# A nanobody against a cytochrome P460 family protein

The starting design was a nanobody (VHH), modelled with all three CDR loops against a cytochrome P460 family protein from Oceanospirillaceae.

Target sequence: MIKIICSQSTKLACLLALLTASVLNTTYAEDLPSPAKFNTDNELILPLNYREWVQVGSNVSPNELNNGKAPFNEMRTIYMDRGAFQHWKKTGKFRKGTLLLKEVMSAERYKGLTGSGYAAGDVVAVAGMLKDSEKFANEPGNWGFFRYPKLDNSELFQKTSKQFPTGKCSGCHVSGAQDDMVFTQHYPVLTDSKGTGRVAVPVE

Starting nanobody: QLQLVESGGGLVQAGGSMRLSCAASGSIYSSIMGWHRQAPGKQRELVAAIRLGRTYYDDSVKGRFTISRDNTKNTVYLQMNSLKVEDTAVYYCARGFSFGDDDFYWGQGTQVTVSS

Folding the sequences together gives this model.
Amino acid sequence: MIKIICSQSTKLACLLALLTASVLNTTYAEDLPSPAKFNTDNELILPLNYREWVQVGSNVSPNELNNGKAPFNEMRTIYMDRGAFQHWKKTGKFRKGTLLLKEVMSAERYKGLTGSGYAAGDVVAVAGMLKDSEKFANEPGNWGFFRYPKLDNSELFQKTSKQFPTGKCSGCHVSGAQDDMVFTQHYPVLTDSKGTGRVAVPVE
Amino acid sequence: QLQLVESGGGLVQAGGSMRLSCAASGSIYSSIMGWHRQAPGKQRELVAAIRLGRTYYDDSVKGRFTISRDNTKNTVYLQMNSLKVEDTAVYYCARGFSFGDDDFYWGQGTQVTVSS
Repeated sequence: MIKIICSQSTKLACLLALLTASVLNTTYAEDLPSPAKFNTDNELILPLNYREWVQVGSNVSPNELNNGKAPFNEMRTIYMDRGAFQHWKKTGKFRKGTLLLKEVMSAERYKGLTGSGYAAGDVVAVAGMLKDSEKFANEPGNWGFFRYPKLDNSELFQKTSKQFPTGKCSGCHVSGAQDDMVFTQHYPVLTDSKGTGRVAVPVE
Repeated sequence: QLQLVESGGGLVQAGGSMRLSCAASGSIYSSIMGWHRQAPGKQRELVAAIRLGRTYYDDSVKGRFTISRDNTKNTVYLQMNSLKVEDTAVYYCARGFSFGDDDFYWGQGTQVTVSS
């Protein structure tokens, strides 16, 4: 006869065991799942909430600084998925499923009360890079690269992307990137938080 | 994979005109489309570029060269007027997604020879 009999003392011990298990579970931070989703044709779907992610970098490439080799002024904003950023803060590494998205905008000159500068104009291109050791086992750093151009004669962007061929995007990232194919040397948000959890300016 | 085929090159007298064409196998609508040239013993240099409604010209060709495109034919043109002997080069069509990406597609090139 197998009966679990809970006396008052045993009920208290069972309750304490459940409470300690619950407390242990609540003390573990879990990374948010990767936002990367593929359609049935193995194309990466552009996550439409990416502007709500962590903005980890921005830069401008004006023609005047590029010896005439950059015919159009560009500005870029780089977003990193929230779960990948949670993992990066703790470990200093990019997890499987890390998705970075880059918005490329025209950089428009302006005159302001505090001087002249550049401001973001229209988005002209969207690009992505995704880390996956299974899907991209034969790619440098296990990164796949993706692009979302505008549709013909439209202001609408392509919704999905095939992976771009090996070497088209990865060559610059191999030679120029500081951390695992990512230009972290240009992203203080990533440099400051790498394995440290520091996500704001230092304060007193 | 996008393919680019240049045509329209050849021999022309100094002061003459020539039009180059670059036919793409796919859409060029939102791309940076450019013409580069490489003279013998020199590095390849950007001559002209177009993205959407904006154009760029190297100072050496301003006022003489005009880049244009026809999106319905996926074709980019370089109209070259008032040609000089120093314009002699192989001219390459190029397509890029953005500046700073190394994902440029290149054509095979077309020879332009300007005789004095």

Numbering runs sequentially along each chain, without an antibody scheme. CDR1 lay along the target's K150–N153 loop, while CDR2 gathered around target P71 and F72. In CDR3, F97 rested against target A125, V126, R147 and P149, F99 reached the loop around target N66, and D101 and D103 paired with target R147.

The structures and outcomes here all came from computation, and no affinity was measured. Each trial was compared with the best design so far, called the template. Changes always refer to nanobody residues.

## The P71–F72 patch and the CDR1 edge

Trial 1 combined S30R, Y56N and F99I, and predicted affinity decreased. S30 had hydrogen-bonded to the backbone of target K150, Y56 had covered target G68, P71 and F72, and F99 had nestled against target S61, N66, K69 and A70. The variant could not be placed reliably. Losing two aromatic rings may have removed useful surface, but no single change could be blamed.

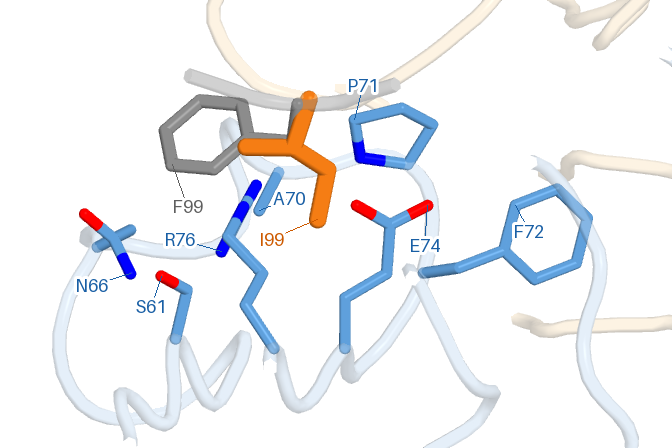
F99I near target S61, N66 and A70, with the old side chain gray, the new one orange and target residues blue. Throughout, dashed lines are the polar contacts of just the one model drawn; the text goes by what most predictions agree on, which may be fewer bonds.

Trial 2, S27H with R51L, was less likely to bind, by the model. S27 had made a hydrogen bond to target D152, and R51 had formed a salt bridge with target E74 while touching target F72 and V124. Leucine cannot pair with a carboxylate, and histidine needs more room than serine. Without a dependable structure, either explanation remained possible.

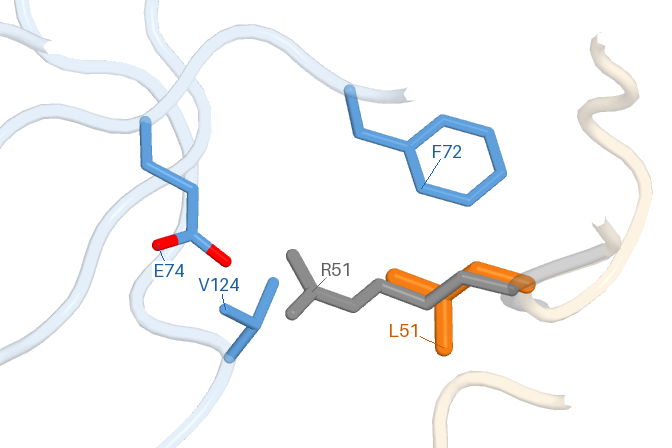
R51L overlaid on the template's pose, beside target F72, E74 and V124.

With S31Y and Y56R in trial 3, predicted affinity increased. S31 had made no steady contact, whereas Y31 reached target P149. R56 kept contact with target P71 and F72 but lost the tyrosine's hydrogen bond to the target G68 backbone. Aromatic rings sit well against proline, so Y31 was a plausible source of the gain, though it was not tested alone. Both changes entered the template.

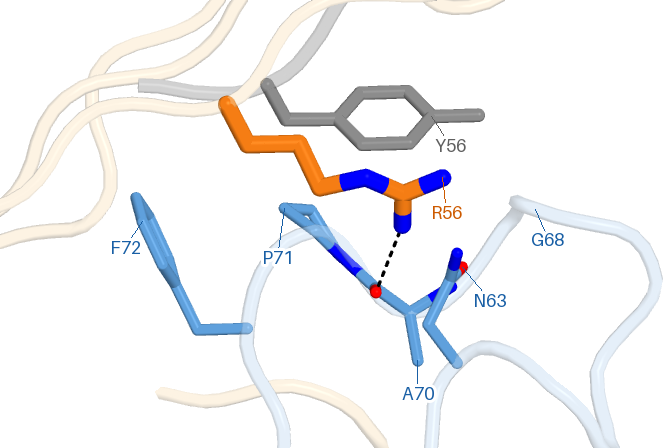
Y56R beside target G68, P71 and F72.

## CDR3 and the contacts around K150

Trial 4 introduced S98G, F99W and F104W, and predicted affinity decreased sharply. S98 had touched target V104, the F99 backbone had hydrogen-bonded to target E74 and R76, and the F104 backbone to target K168. No trustworthy complex emerged. Backbone bonds depend on precise loop placement, which a flexible glycine and two larger rings may have disturbed.

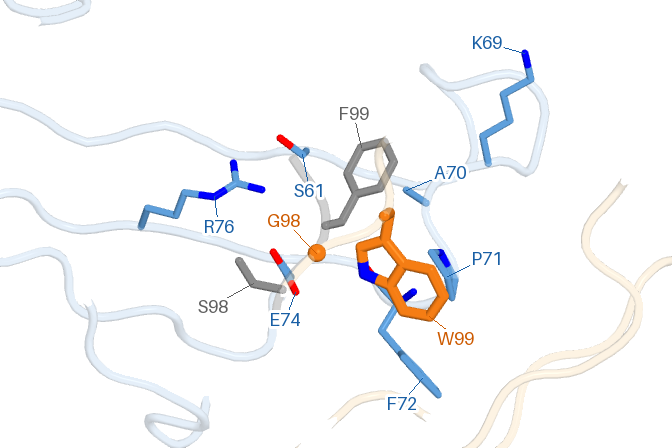
F99W and S98G overlaid on the template's pose, near target S61, E74 and R76.

Trial 5 paired S27R with L52N and came out less likely to bind in the model. R27 still touched target D152, but its hydrogen bond went to target Q158 instead. L52 had lain against target V124 and K150, which N52 only grazed, and nanobody R54 lost contact with target F72. A polar amide probably suited valine and the lysine's hydrocarbon stem less well than leucine, although R27 may have contributed.

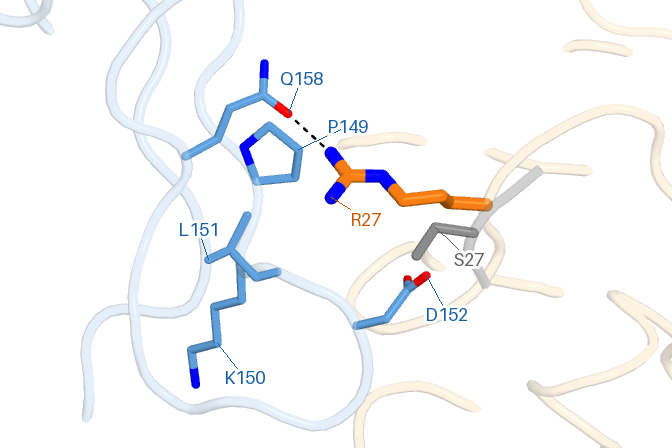
S27R beside target D152 and Q158.

I50Y, S98K and F99Y, in trial 6, brought a large decrease in predicted affinity. I50 had only brushed target F72, and the new contacts could not be established. Lysine put length and charge where a small serine had met target V104, while tyrosine added a hydroxyl to the closely surrounded ring at 99. Either could have been disruptive, as could the bulk at 50.

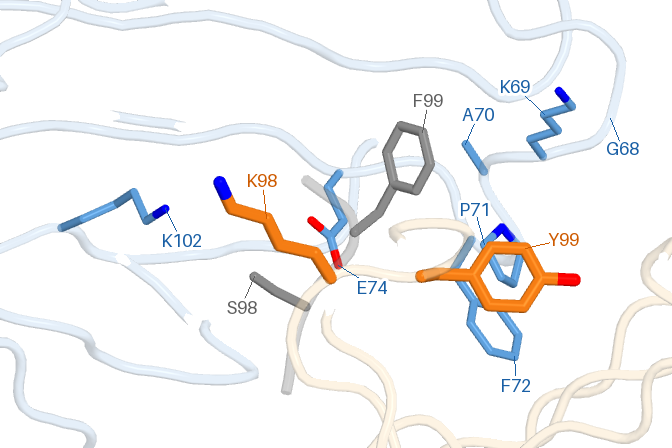
F99Y and S98K overlaid on the template's pose, near target K69, E74 and K102.

Trial 7 made just S98G and F99W, and predicted affinity decreased. G98 gave up target V104 and only skimmed target E74. W99 kept the backbone bonds to target E74 and R76 but lost contact with target S61 and K69, suggesting that the larger ring fitted less well. The decline was milder than in trial 4, so F104W appeared to add harm in this background.

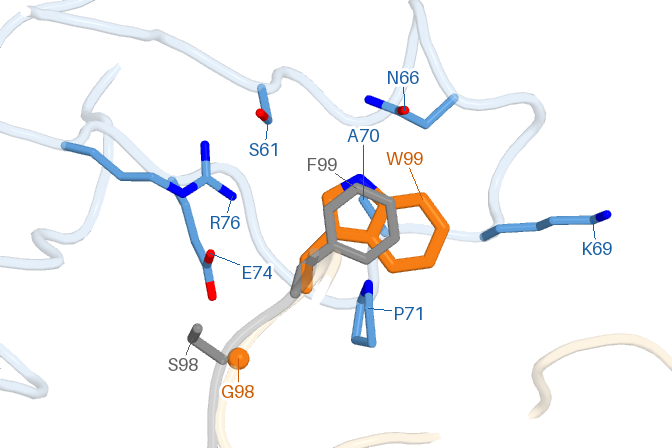
F99W and S98G among target S61, N66, K69, E74 and R76.

## CDR1 and its neighbours

Trial 8, Y31I with I32F, was far less likely to bind, by the model. Y31 had leaned on target P149, and I32 on target P71 and F72, so these adjacent residues bridged two target loops. The variant's placement was uncertain. Exchanging the aromatic and branched side chains kept the pair hydrophobic, which suggested that shape mattered too.

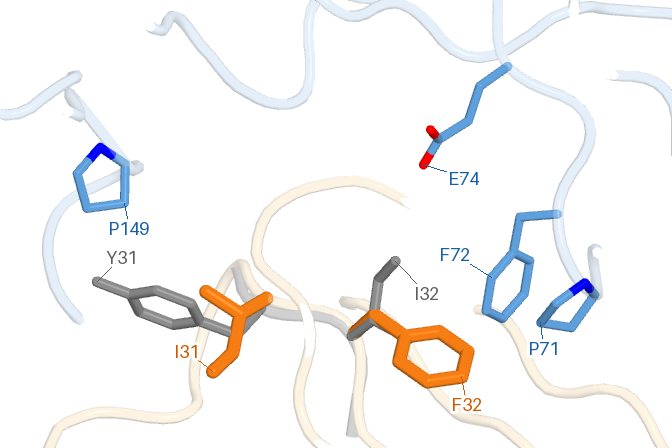
Y31I and I32F near target P71, F72 and P149.

After I32Y and R54Y in trial 9, predicted affinity decreased steeply. R54 had touched target F72 and formed a salt bridge with target E108, which tyrosine could not reproduce. No reliable arrangement was found. As in trial 8, a ring at 32 may have crowded target P71 and F72, but neither trial isolated it.

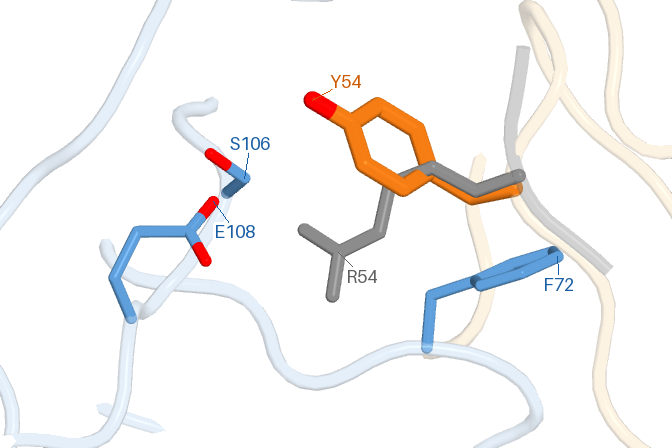
R54Y overlaid on the template's pose, beside target F72, S106 and E108.

Trial 10 combined Y29W and I50V, leaving predicted affinity about the same. W29 preserved the contacts with target D152 and N153 and added hydrogen bonds to the backbone of target L151 and S154. V50, like isoleucine, scarcely met target F72. The contacts did not explain why the added bonds brought no net gain, and the template stayed as it was.

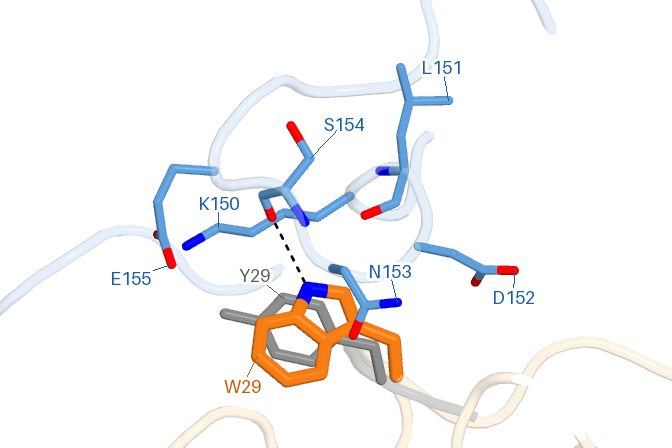
Y29W along target L151, D152, N153 and S154.

S27Y, Y29H and D103R made trial 11 much less likely to bind, according to the model. S27 and Y29 had both met target D152, and D103 had formed a salt bridge with target R147. The variant had no convincing pose. Placing arginine opposite arginine could have turned attraction into repulsion, although the CDR1 changes may also have cost something.

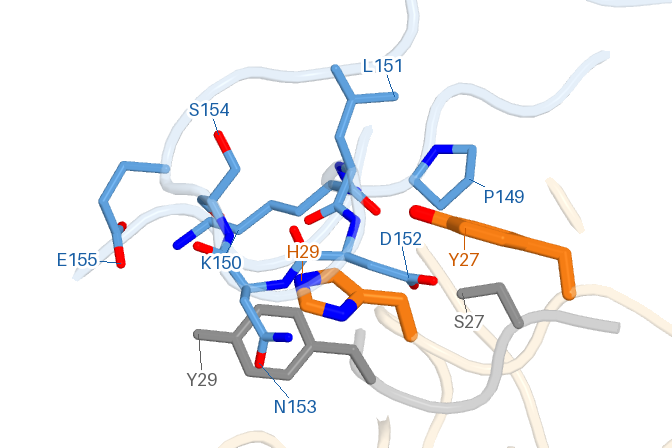
S27Y and Y29H overlaid on the template's pose, near target D152 and N153.

Trial 12 tested Y29K with Y31N, and the decrease in predicted affinity was large. The tyrosines had supplied broad surfaces against target D152, N153 and P149. Where their replacements sat was unresolved. Lysine might seem a natural partner for target D152, but any attraction apparently failed to make up for removing both rings.

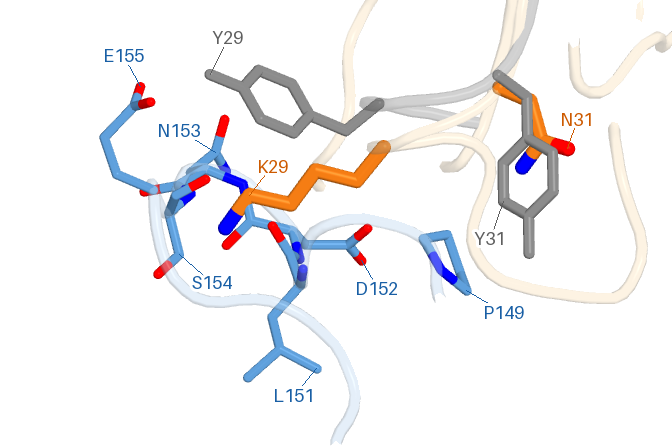
Y29K and Y31N overlaid on the template's pose, near target P149, D152 and N153.

## CDR2 and the S170–C172 helix

Trial 13, R51Q with R56N, was more likely to bind, by the model. Q51 stayed against target F72 but lost target V124 and the salt bridge to target E74. Nanobody R54 also lost its bridge to target E108. N56 touched target F72 and gained a hydrogen bond to the target P71 backbone. Neutral amides may have suited this nonpolar patch better than clustered arginines. Both changes were carried forward, and the presence of N56 here cautioned against blaming it alone for trial 1.

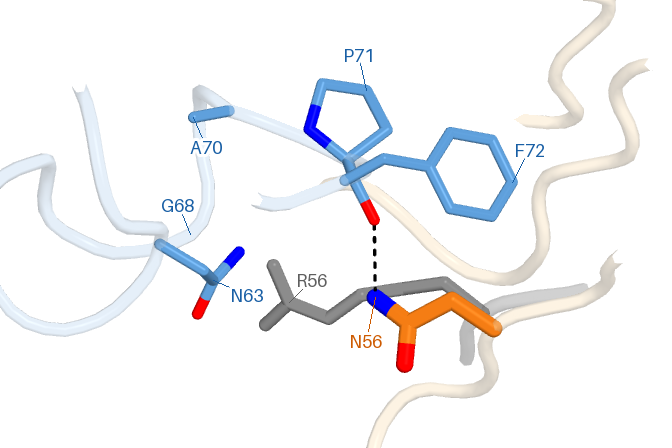
R56N beside target P71 and F72.

Trial 14 brought N56Y, G96Q and D102E, and predicted affinity increased. In the template, D102 had touched only target K168. E102 extended along that segment and hydrogen-bonded to the backbone of target C169, S170, G171 and C172. Backbone NH groups at the start of a helix welcome a carboxylate, and glutamate's extra methylene plausibly supplied the reach.

Y56 lay against target P71 and F72 without the asparagine's hydrogen bond, and position 96 made no steady contact before or after. Nanobody I32 lost contact with target P71, and nanobody D101 its salt bridge with target K102. E102 offered the clearest explanation but was not isolated, and all three changes joined the template.

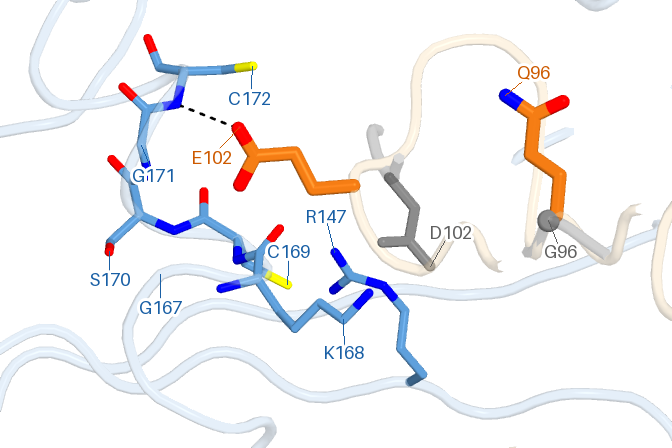
D102E and G96Q with target R147 and the G167–C172 segment.

With A49W and L52W in trial 15, predicted affinity decreased greatly. A49 had sat against target P71 and F72, and L52 against target V124 and K150. The model could not settle where the variant belonged. Both smaller residues already reached the target, so tryptophan probably overfilled one or both sites.

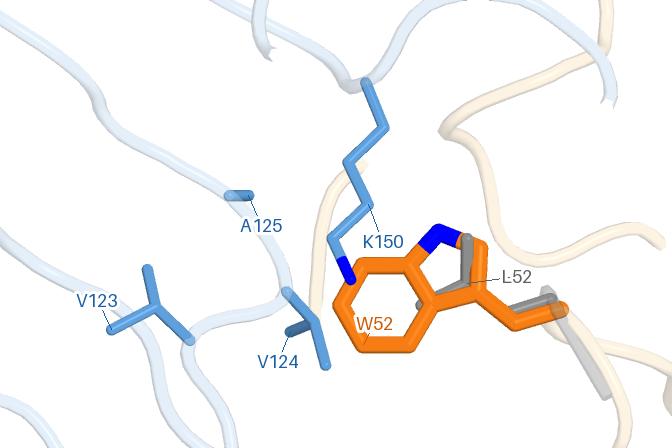
L52W overlaid on the template's pose, beside target V124 and K150.

## The interface as a whole

The best design in the series came from trial 14: QLQLVESGGGLVQAGGSMRLSCAASGSIYSYIMGWHRQAPGKQRELVAAIQLGRTYYDDSVKGRFTISRDNTKNTVYLQMNSLKVEDTAVYYCARQFSFGDEDFYWGQGTQVTVSS

It differed from the start by S31Y, R51Q, G96Q and D102E, with position 56 back at tyrosine. By the model, it was far more likely to bind than the start, though confidence in its interface was only moderate.

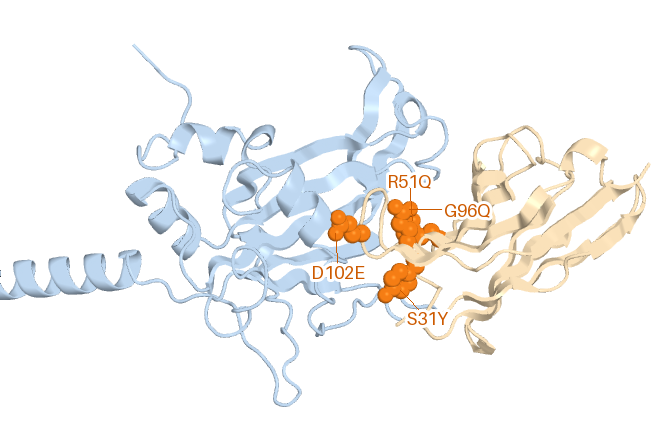
The final complex, with the target pale blue, the nanobody pale orange and side chains that differ from the start as orange spheres.

In CDR1, the predictions favored serines at 27 and 30 bonding to the target's K150–D152 stretch, tyrosine or tryptophan at 29, and tyrosine at 31 against target P149. Around target P71 and F72, they favored aliphatic I32, small A49 and neutral, polar Q51, with L52 covering target V124 nearby. Position 56 accepted several kinds of side chain.

In CDR3, the favored designs kept F97, which was never varied, along with S98, F99 and F104. They also carried aspartates at 101 and 103 near target R147 and F164, and a glutamate at 102 reaching the helix backbone.

Because changes always came in groups, the warnings remained inferences. The predictions argued against adding bulk at 32, 49, 52, 99 or 104, stripping the CDR1 rings, making 52 polar, or reversing the charge at 103.